Interviewer: The target is a cupin domain-containing protein from Minwuia sp.: MVKKVDIAAEIRDKPFFRGRSPENEAEAGSAFARLGNMGNAEIFAGRWQGHSPWERHPNGDELVQVLDGETTMTLLTGPGEGETHTLTGGQFLVVPAGVWHRFETPEGVTVMAATPQPTDHSTADDPRESA

The starting design is a 94-residue minibinder: GIEKAEFEIEGDILRLSVIFKDGKKVNAVVSKDGFGMMITEAKGLKAILLMTEDKELIKKIRDKLLELKNDKKELEKELKKIAEELKDKRNSPI

Here is the predicted structure of the unmutated complex.
């Protein structure tokens, strides 16, 4: 049986994850709603403010869609400094498999993502130096 | 071995910060509706996040961590057990 998901209803009782940082990323366990699966990806939604550690998903592409608010993503595509994209409500992008990326969200964002599992994390200034 | 372990309890939320002698870190947050544990290797170049929303498992983890808060040796063993149990549930958000 296919289940319809009401994203607003699923995140209503989840806390707004304020002051997100690499040091408190474990708070994500209580802050994000798990909405289902799509292949090897899990669909998440949540509301948060702050910044993330570096992340990458070696086993697939990630859909990141902003439902409300704003976040700025830095993606380490190609050589050099990578690229930066600011997403607002109604916008999405696809993070290619294996690409390190991170989020900066100074004011707040409501986001949905289909995130291939597992995720690698890094708190280093440049995560590519672990290679 | 564990060099330092700090527990913080705020209402229903238990927070744990552990620093190991080799520089590895574990940060965990236990709430009524979720558990997250971030394991960070020395220098932060490699980290993993483990999560669950299984309420029975969350209660078990909370009770056991509190039981072991003053026993660094047993706490280290318990953290390894938790990591092993959740390794197949590495479903991290964006």
């Amino acid at each position: 049986m296919v289940k319809k998901v009401d994203i607003a209803a699923e995140i209503r009782d989840k806390p707004f994850f304020r002051g997100r940082s690499p040091e408190n990323e474990a708070e994500a366990g209580s802050a994000f709603a798990r909405l289902g699966n799509m292949g090897n990806a899990e669909i998440f939604a949540g509301r948060w403010q702050g910044h993330s550690p570096w992340e990458r998903h070696p086993n697939g592409d990630e859909l990141v869609q902003v439902l409300d608010g704003e976040t700025t993503m830095t993606l380490l595509t190609g050589p050099g400094e990578g690229e930066t994209h600011t997403l607002t409500g109604g916008q999405f992008l696809v993070v290619p498999a294996g690409v390190w990326h991170r989020f900066e969200t100074p004011e707040g964002v409501t986001v949905m993502a289909a995130t291939p599992q597992p995720t690698d994390h890094s708190t280093a200034d440049d995560p590519r130096e672990s290679a | 071995g564990i060099e330092k372990a700090e527990f913080e309890i705020e209402g229903d939320i238990l927070r744990l910060s552990v620093i190991f002698k080799d520089g590895k870190k574990v940060n965990a947050v236990v709430s009524k509706d979720g558990f997250g544990m971030m394991i960070t290797e020395a220098k932060g170049l490699k980290a993993i996040l483990l999560m669950t929303e299984d309420k029975e498992l969350i209660k078990k983890i909370r009770d056991k961590l509190l039981e072991l808060k003053n026993d660094k040796k047993e706490l280290e063993k318990e953290l390894k057990k938790i990591a092993e149990e959740l390794k197949d549930k590495r479903n991290s958000p964006i």

Where do they meet?

Designer: The binder's sheet lies against the target helix from E25 to S30 and pairs with the target strand around H121. Its tail reaches a pocket lined by target F103, V111 and A113. All structures and outcomes here are computed predictions, not measurements.

Interviewer: Would N27M bind the target any differently from the starting design?

Designer: Yes, more weakly, by prediction. Asparagine and methionine both only graze target E23 and A26, so the greasier side chain apparently finds nowhere to bury itself. Binder M51 and I94 also lose some packing. The starting design remains the current lead.

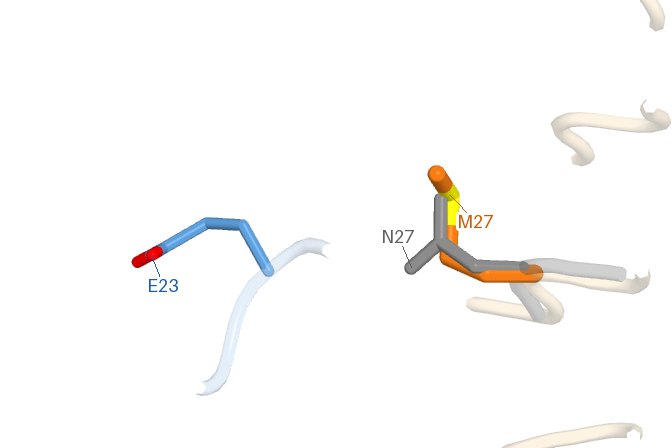
N27M near target E23, with the old side chain gray, the new one orange and target residues blue. Each close-up shows one of several predicted models, with close polar atoms joined by dashes; a bond that most other predictions lack is treated as absent in the text.

Interviewer: I'm curious whether M38F+I94A holds the target more firmly than the current lead does.

Designer: Yes, more firmly in the model, and both edits carry forward. On the binder's fourth strand, F38 keeps methionine's contacts with target E25 and H121 and adds P22, P53 and T123. In the tail, A94 gives up the pocket packing but keeps a backbone hydrogen bond to target R20. The broad ring plausibly outweighs that loss, though this variant cannot separate the edits.

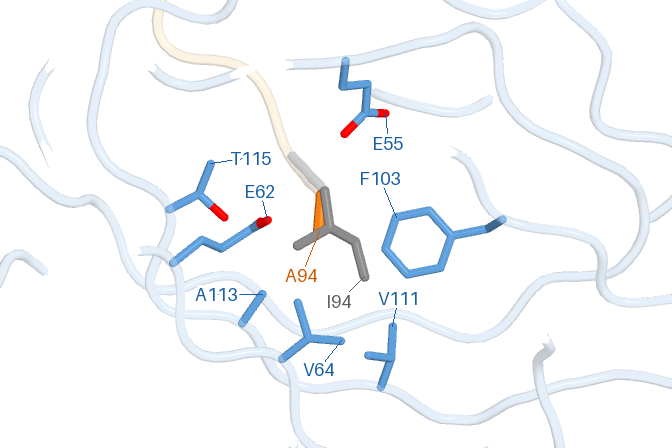
I94A among target E62, V64, F103, V111 and A113.

Interviewer: Would I13Q+L45R hurt the binder's grip?

Designer: Yes, it is predicted to weaken binding. Binder position 13 only brushes target E27 either way. In the loop, R45 keeps the backbone bond to target S122 but loses leucine's packing against P127, which may contribute.

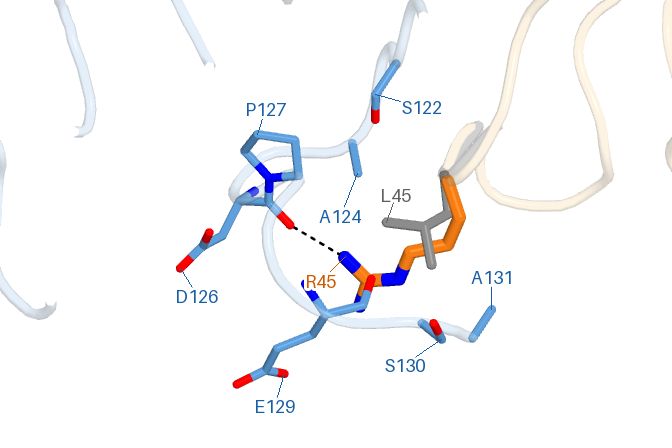
L45R beside target S122, P127 and S130.

Interviewer: Is R15K+L45H+R90K a weaker or stronger partner?

Designer: Much weaker, the prediction suggests, with no reliable placement on the target. In the current lead, binder R15 and R90 form salt bridges with target E27 and D120, while L45 rests against target P127 and S130. The edits put all of these at risk, but I cannot single one out.

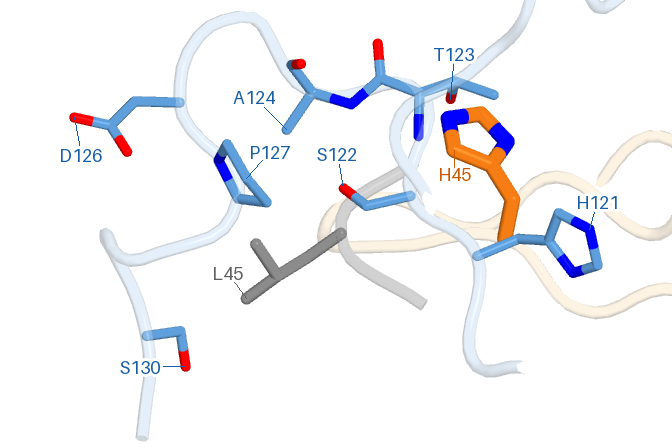
L45H overlaid on the earlier pose, near target S122, P127 and S130.

Interviewer: Would ordering N91S give me a better binder than I have now?

Designer: No, an equivalent one is expected. In the tail, serine preserves asparagine's hydrogen bonds to target R34 and E42, adds a side-chain bond to R34 and loses contact with Q117. That looks like an even trade, and binder N91 stays.

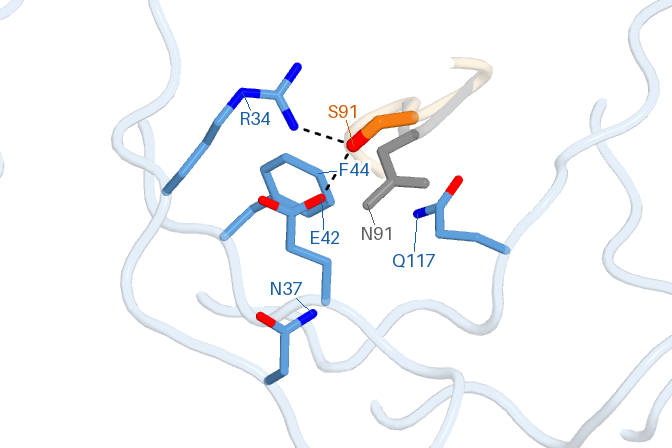
N91S with target R34, E42 and Q117.

Interviewer: Give me a call on G34Y+L45Y+A94I: keep, cut, or indifferent?

Designer: Keep; predicted binding improves, making this the current lead. Where the loop glycine had no steady contact, Y34 hydrogen-bonds to the backbone of target A26 and lies against G29 and S30. Binder Y45 trades target P127 for A124 and E129. I94 refills the largely hydrophobic pocket, though its bond to target R20 goes. Each edit adds side-chain surface to the interface, so any could contribute.

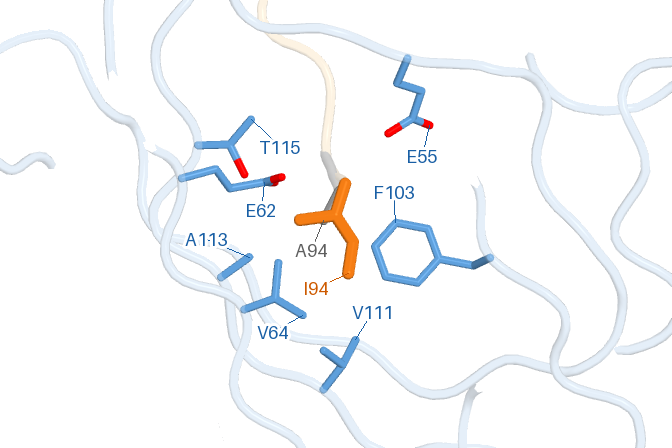
A94I among target E62, F103, V111 and A113.

Interviewer: Would L49S+R90K change how well it binds?

Designer: No, essentially not, in the model. On the fifth strand, L49 only skims target E25, A26 and H121, so serine has little to lose. K90 forfeits arginine's contacts with target P118, T119 and D120, while binder Y34 gains contacts on the helix. Either those offset the loss, or the loss matters little. Neither edit is kept.

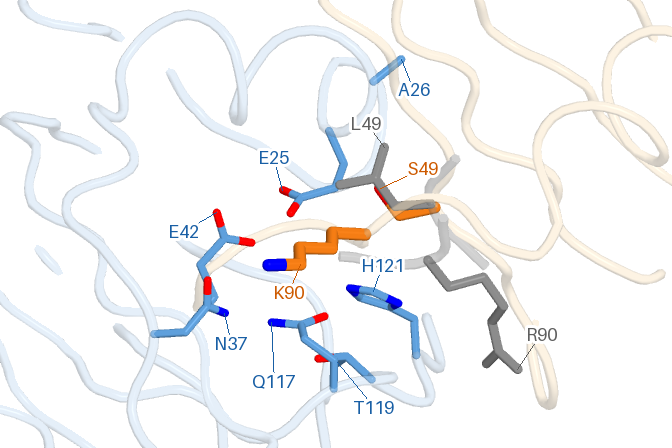
L49S+R90K with target E25, A26, Q117, T119 and H121.

Interviewer: I'd like to know whether S92D leaves the target more firmly bound.

Designer: No, just as firmly, as computed. Aspartate keeps this tail position's contacts with target Q117 and T119 and adds a hydrogen bond to the T119 backbone. The cost of stripping water from a charged group may cancel the gain. Binder S92 stays.

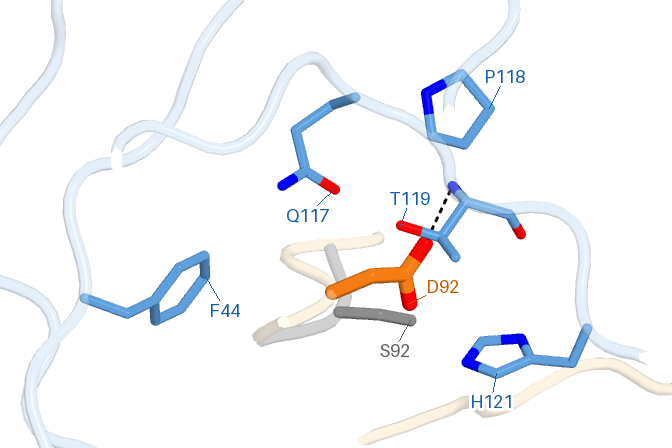
S92D beside target Q117, P118 and T119.

Interviewer: Would A47F+I48L+R90K loosen the grip?

Designer: Yes, predicted binding falls sharply. F47 retains alanine's backbone pairing with target H121 and reaches T123, which binder F38 stops touching. Position 48 loses a marginal contact, and K90 swaps arginine's partners for target Q117. Since R90K was tolerated alongside L49S, I suspect the new ring competes with F38, but that is an inference.

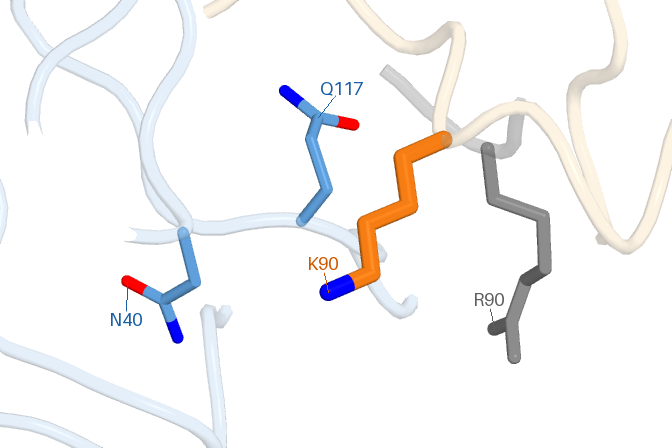
R90K near target N40 and Q117, with the old binder overlaid on the new pose.

Interviewer: Does M37E+L49V make a stronger or weaker partner?

Designer: Far weaker, it appears from the prediction, which finds no dependable bound arrangement. Both original strand residues only graze the target, so their contacts don't explain it. A new charge at binder position 37 might disturb the sheet, but that is speculation.

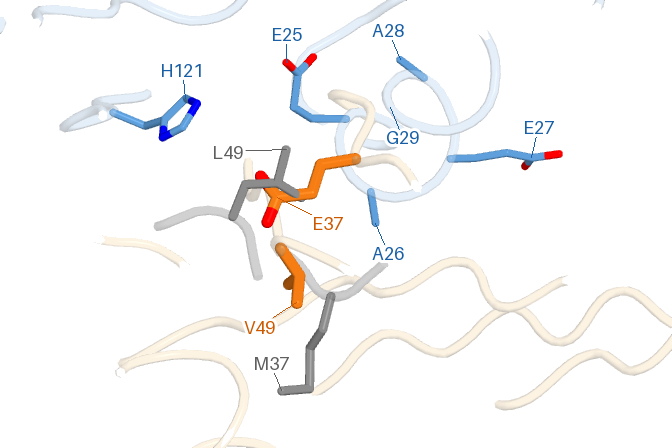
M37E+L49V overlaid on the earlier pose, near target E25, A26 and H121.

Interviewer: Would I get a better binder by ordering L49R?

Designer: Yes, a better one is predicted, and it becomes the current lead. Where leucine hardly reached the target, arginine lies along target E25, forms a salt bridge with it and makes a backbone hydrogen bond to H121. Binder Y34 also gains helix contacts. These gains seem to outweigh the nearby positive charge of target R20.

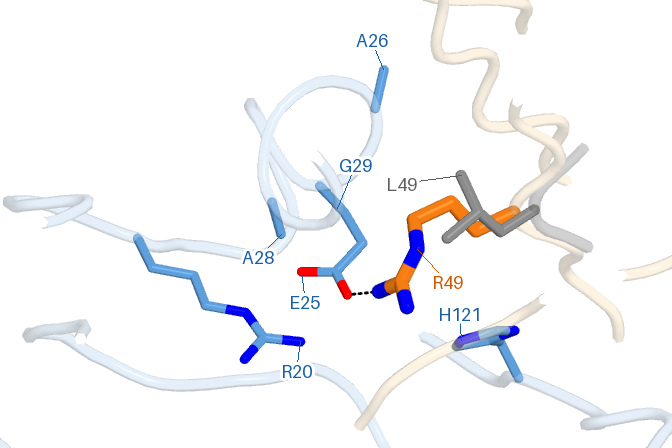
L49R with target R20, E25 and H121.

Interviewer: Keep, cut, or indifferent on N27V+Y34G+R49K?

Designer: Cut; modelled binding worsens greatly. V27 gains packing on target A26, and K49 keeps the salt bridge to target E25, though not the bond to H121. Glycine removes everything Y34 did on the helix. That is a plausible cause, but the edits aren't isolated.

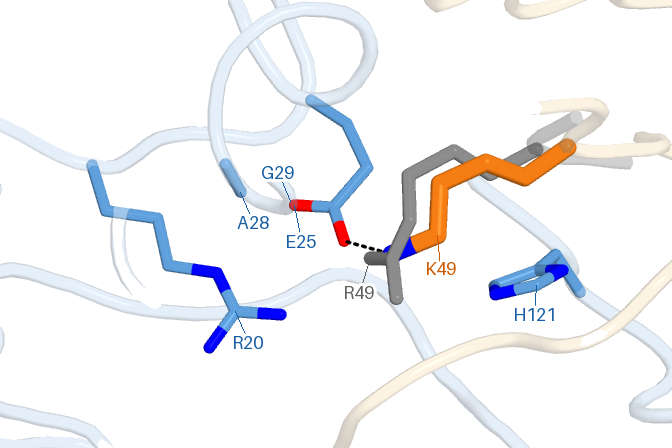
R49K with target R20, E25 and H121.

Interviewer: Would R49F alone bind any differently from the current lead?

Designer: Yes, more weakly, according to the model. The ring touches target E25, A26 and H121 but cannot form a salt bridge, and binder Y34 loses some helix contacts. New bonds from binder Y45 to target T123 don't make up the difference. Pairing with the glutamate appears to be worth more than bulk here.

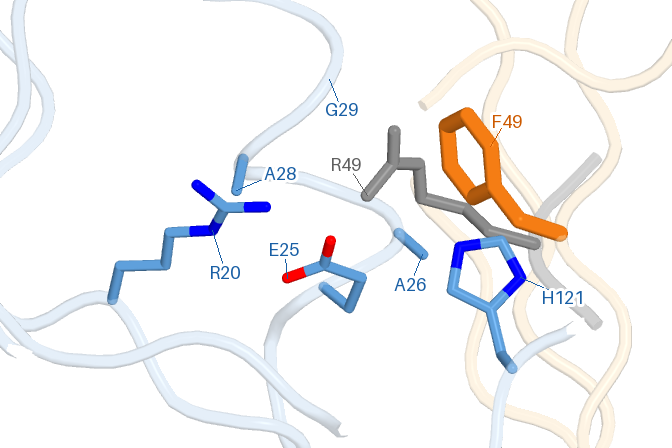
R49F beside target E25, A26 and H121.

Interviewer: I wonder whether K46R+R90K holds the target more firmly.

Designer: No, the predicted hold is about the same. In the loop, K46 scarcely meets the target, whereas arginine rests on target W100 and hydrogen-bonds to P127 and S130. However, it approaches the like charge of target R56, and K90 loses target P118 and T119. These effects may cancel, and neither edit carries forward.

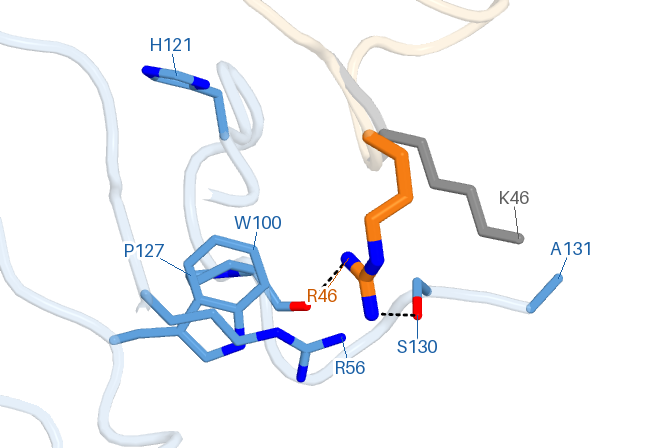
K46R among target R56, W100, P127 and S130.

Interviewer: Would Y34I+A47E+R90Y hurt the grip?

Designer: Yes, severely by prediction, leaving no trustworthy pose. Isoleucine lacks the hydroxyl that tyrosine offers the target helix. Glutamate puts size and charge where alanine sits against target H121, and Y90 replaces an arginine that bonds to target T119. Any of these could be responsible.

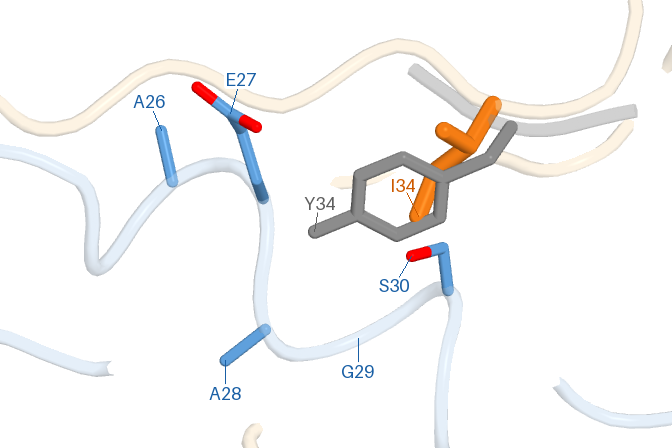
Y34I beside target A26, E27, G29 and S30.

Interviewer: Is F38V+Y45E a weaker or stronger partner?

Designer: Much weaker, as modelled. V38 keeps target E25 and A26 but no longer reaches P53, H121 or T123. E45 loses tyrosine's contacts and touches only target S130, while binder G44 loses backbone bonds to target S122 and A124. Both edits may loosen the same stretch of interface.

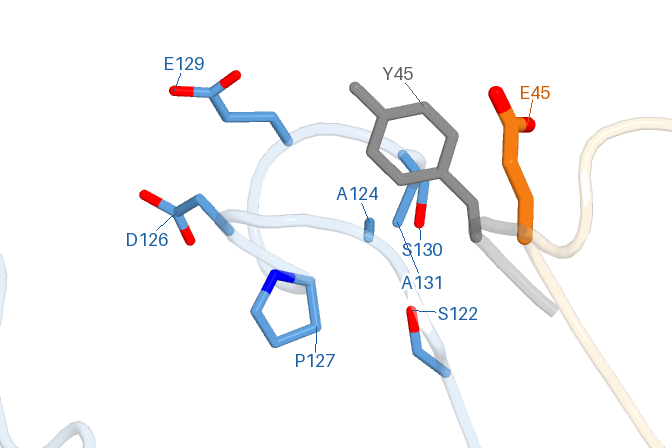
Y45E near target S122, A124, E129 and S130.

Interviewer: Would ordering V29L+Y34Q+R90K improve on what I have?

Designer: No, expect a far worse binder, with no convincing placement in the model. In the current lead, V29 and Y34 both lie against the target helix. Leucine might crowd it, and glutamine lacks the flat packing face of a ring. R90K seems a less likely cause, having appeared in variants that held steady.

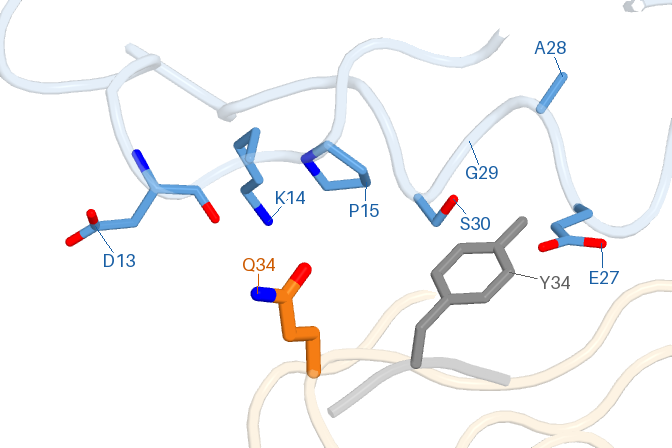
Y34Q overlaid on the earlier pose, near target E27, G29 and S30.

Interviewer: What's your call on F38V by itself?

Designer: Cut; predicted binding drops steeply. Valine again loses target P53, H121 and T123, and binder G44 loses backbone bonds to target S122 and T123. This edit is enough for a large loss even with Y45 present. The ring probably bridges the target's helix and strand while steadying the neighboring binder loop.

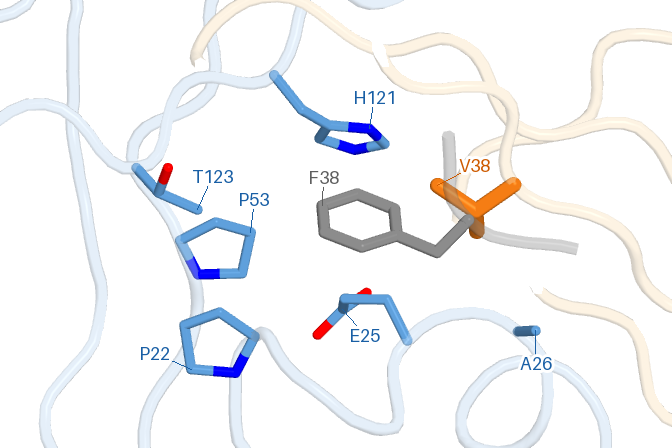
F38V among target E25, A26, P53, H121 and T123.

Interviewer: Which design comes out best overall?

Designer: The one carrying G34Y+M38F+L45Y+L49R, with I94 restored. It is predicted to bind far better than the start: GIEKAEFEIEGDILRLSVIFKDGKKVNAVVSKDYFGMFITEAKGYKAIRLMTEDKELIKKIRDKLLELKNDKKELEKELKKIAEELKDKRNSPI

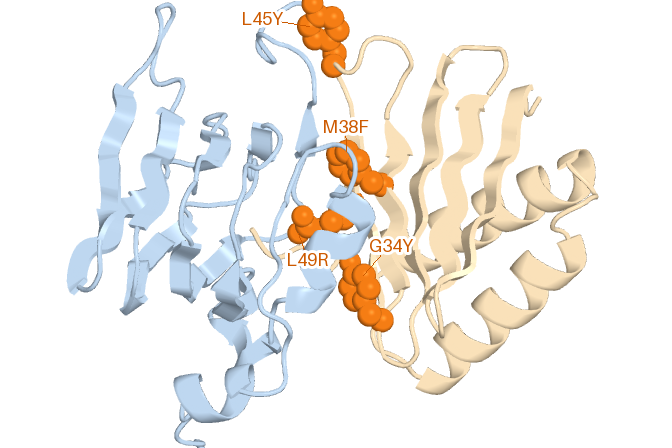
The final complex, with the target pale blue, the binder pale orange and side chains that differ from the start as orange spheres.

Interviewer: So what does this target want from a binder?

Designer: The predictions most clearly favor phenylalanine at binder position 38, spanning target E25, P53 and H121, and arginine at 49, pairing with target E25. They also favor tyrosines at binder positions 34 and 45, against the target's helix and terminal loop, although that evidence comes from combined edits.

Around these, binder G44 and a small A47 pair with the target backbone, R15 bridges to target E27, and V29 rests on the helix. I94 fills the hydrophobic pocket, though its separate value is unresolved. The polar swaps at binder positions 91 and 92 make little predicted difference.

The predictions argue against shrinking 38 to valine, trading the arginine at 49 for a hydrophobic residue, or putting methionine at 27. More tentatively, they disfavor removing the ring at 34, adding charge at 37 or 45, and enlarging 47.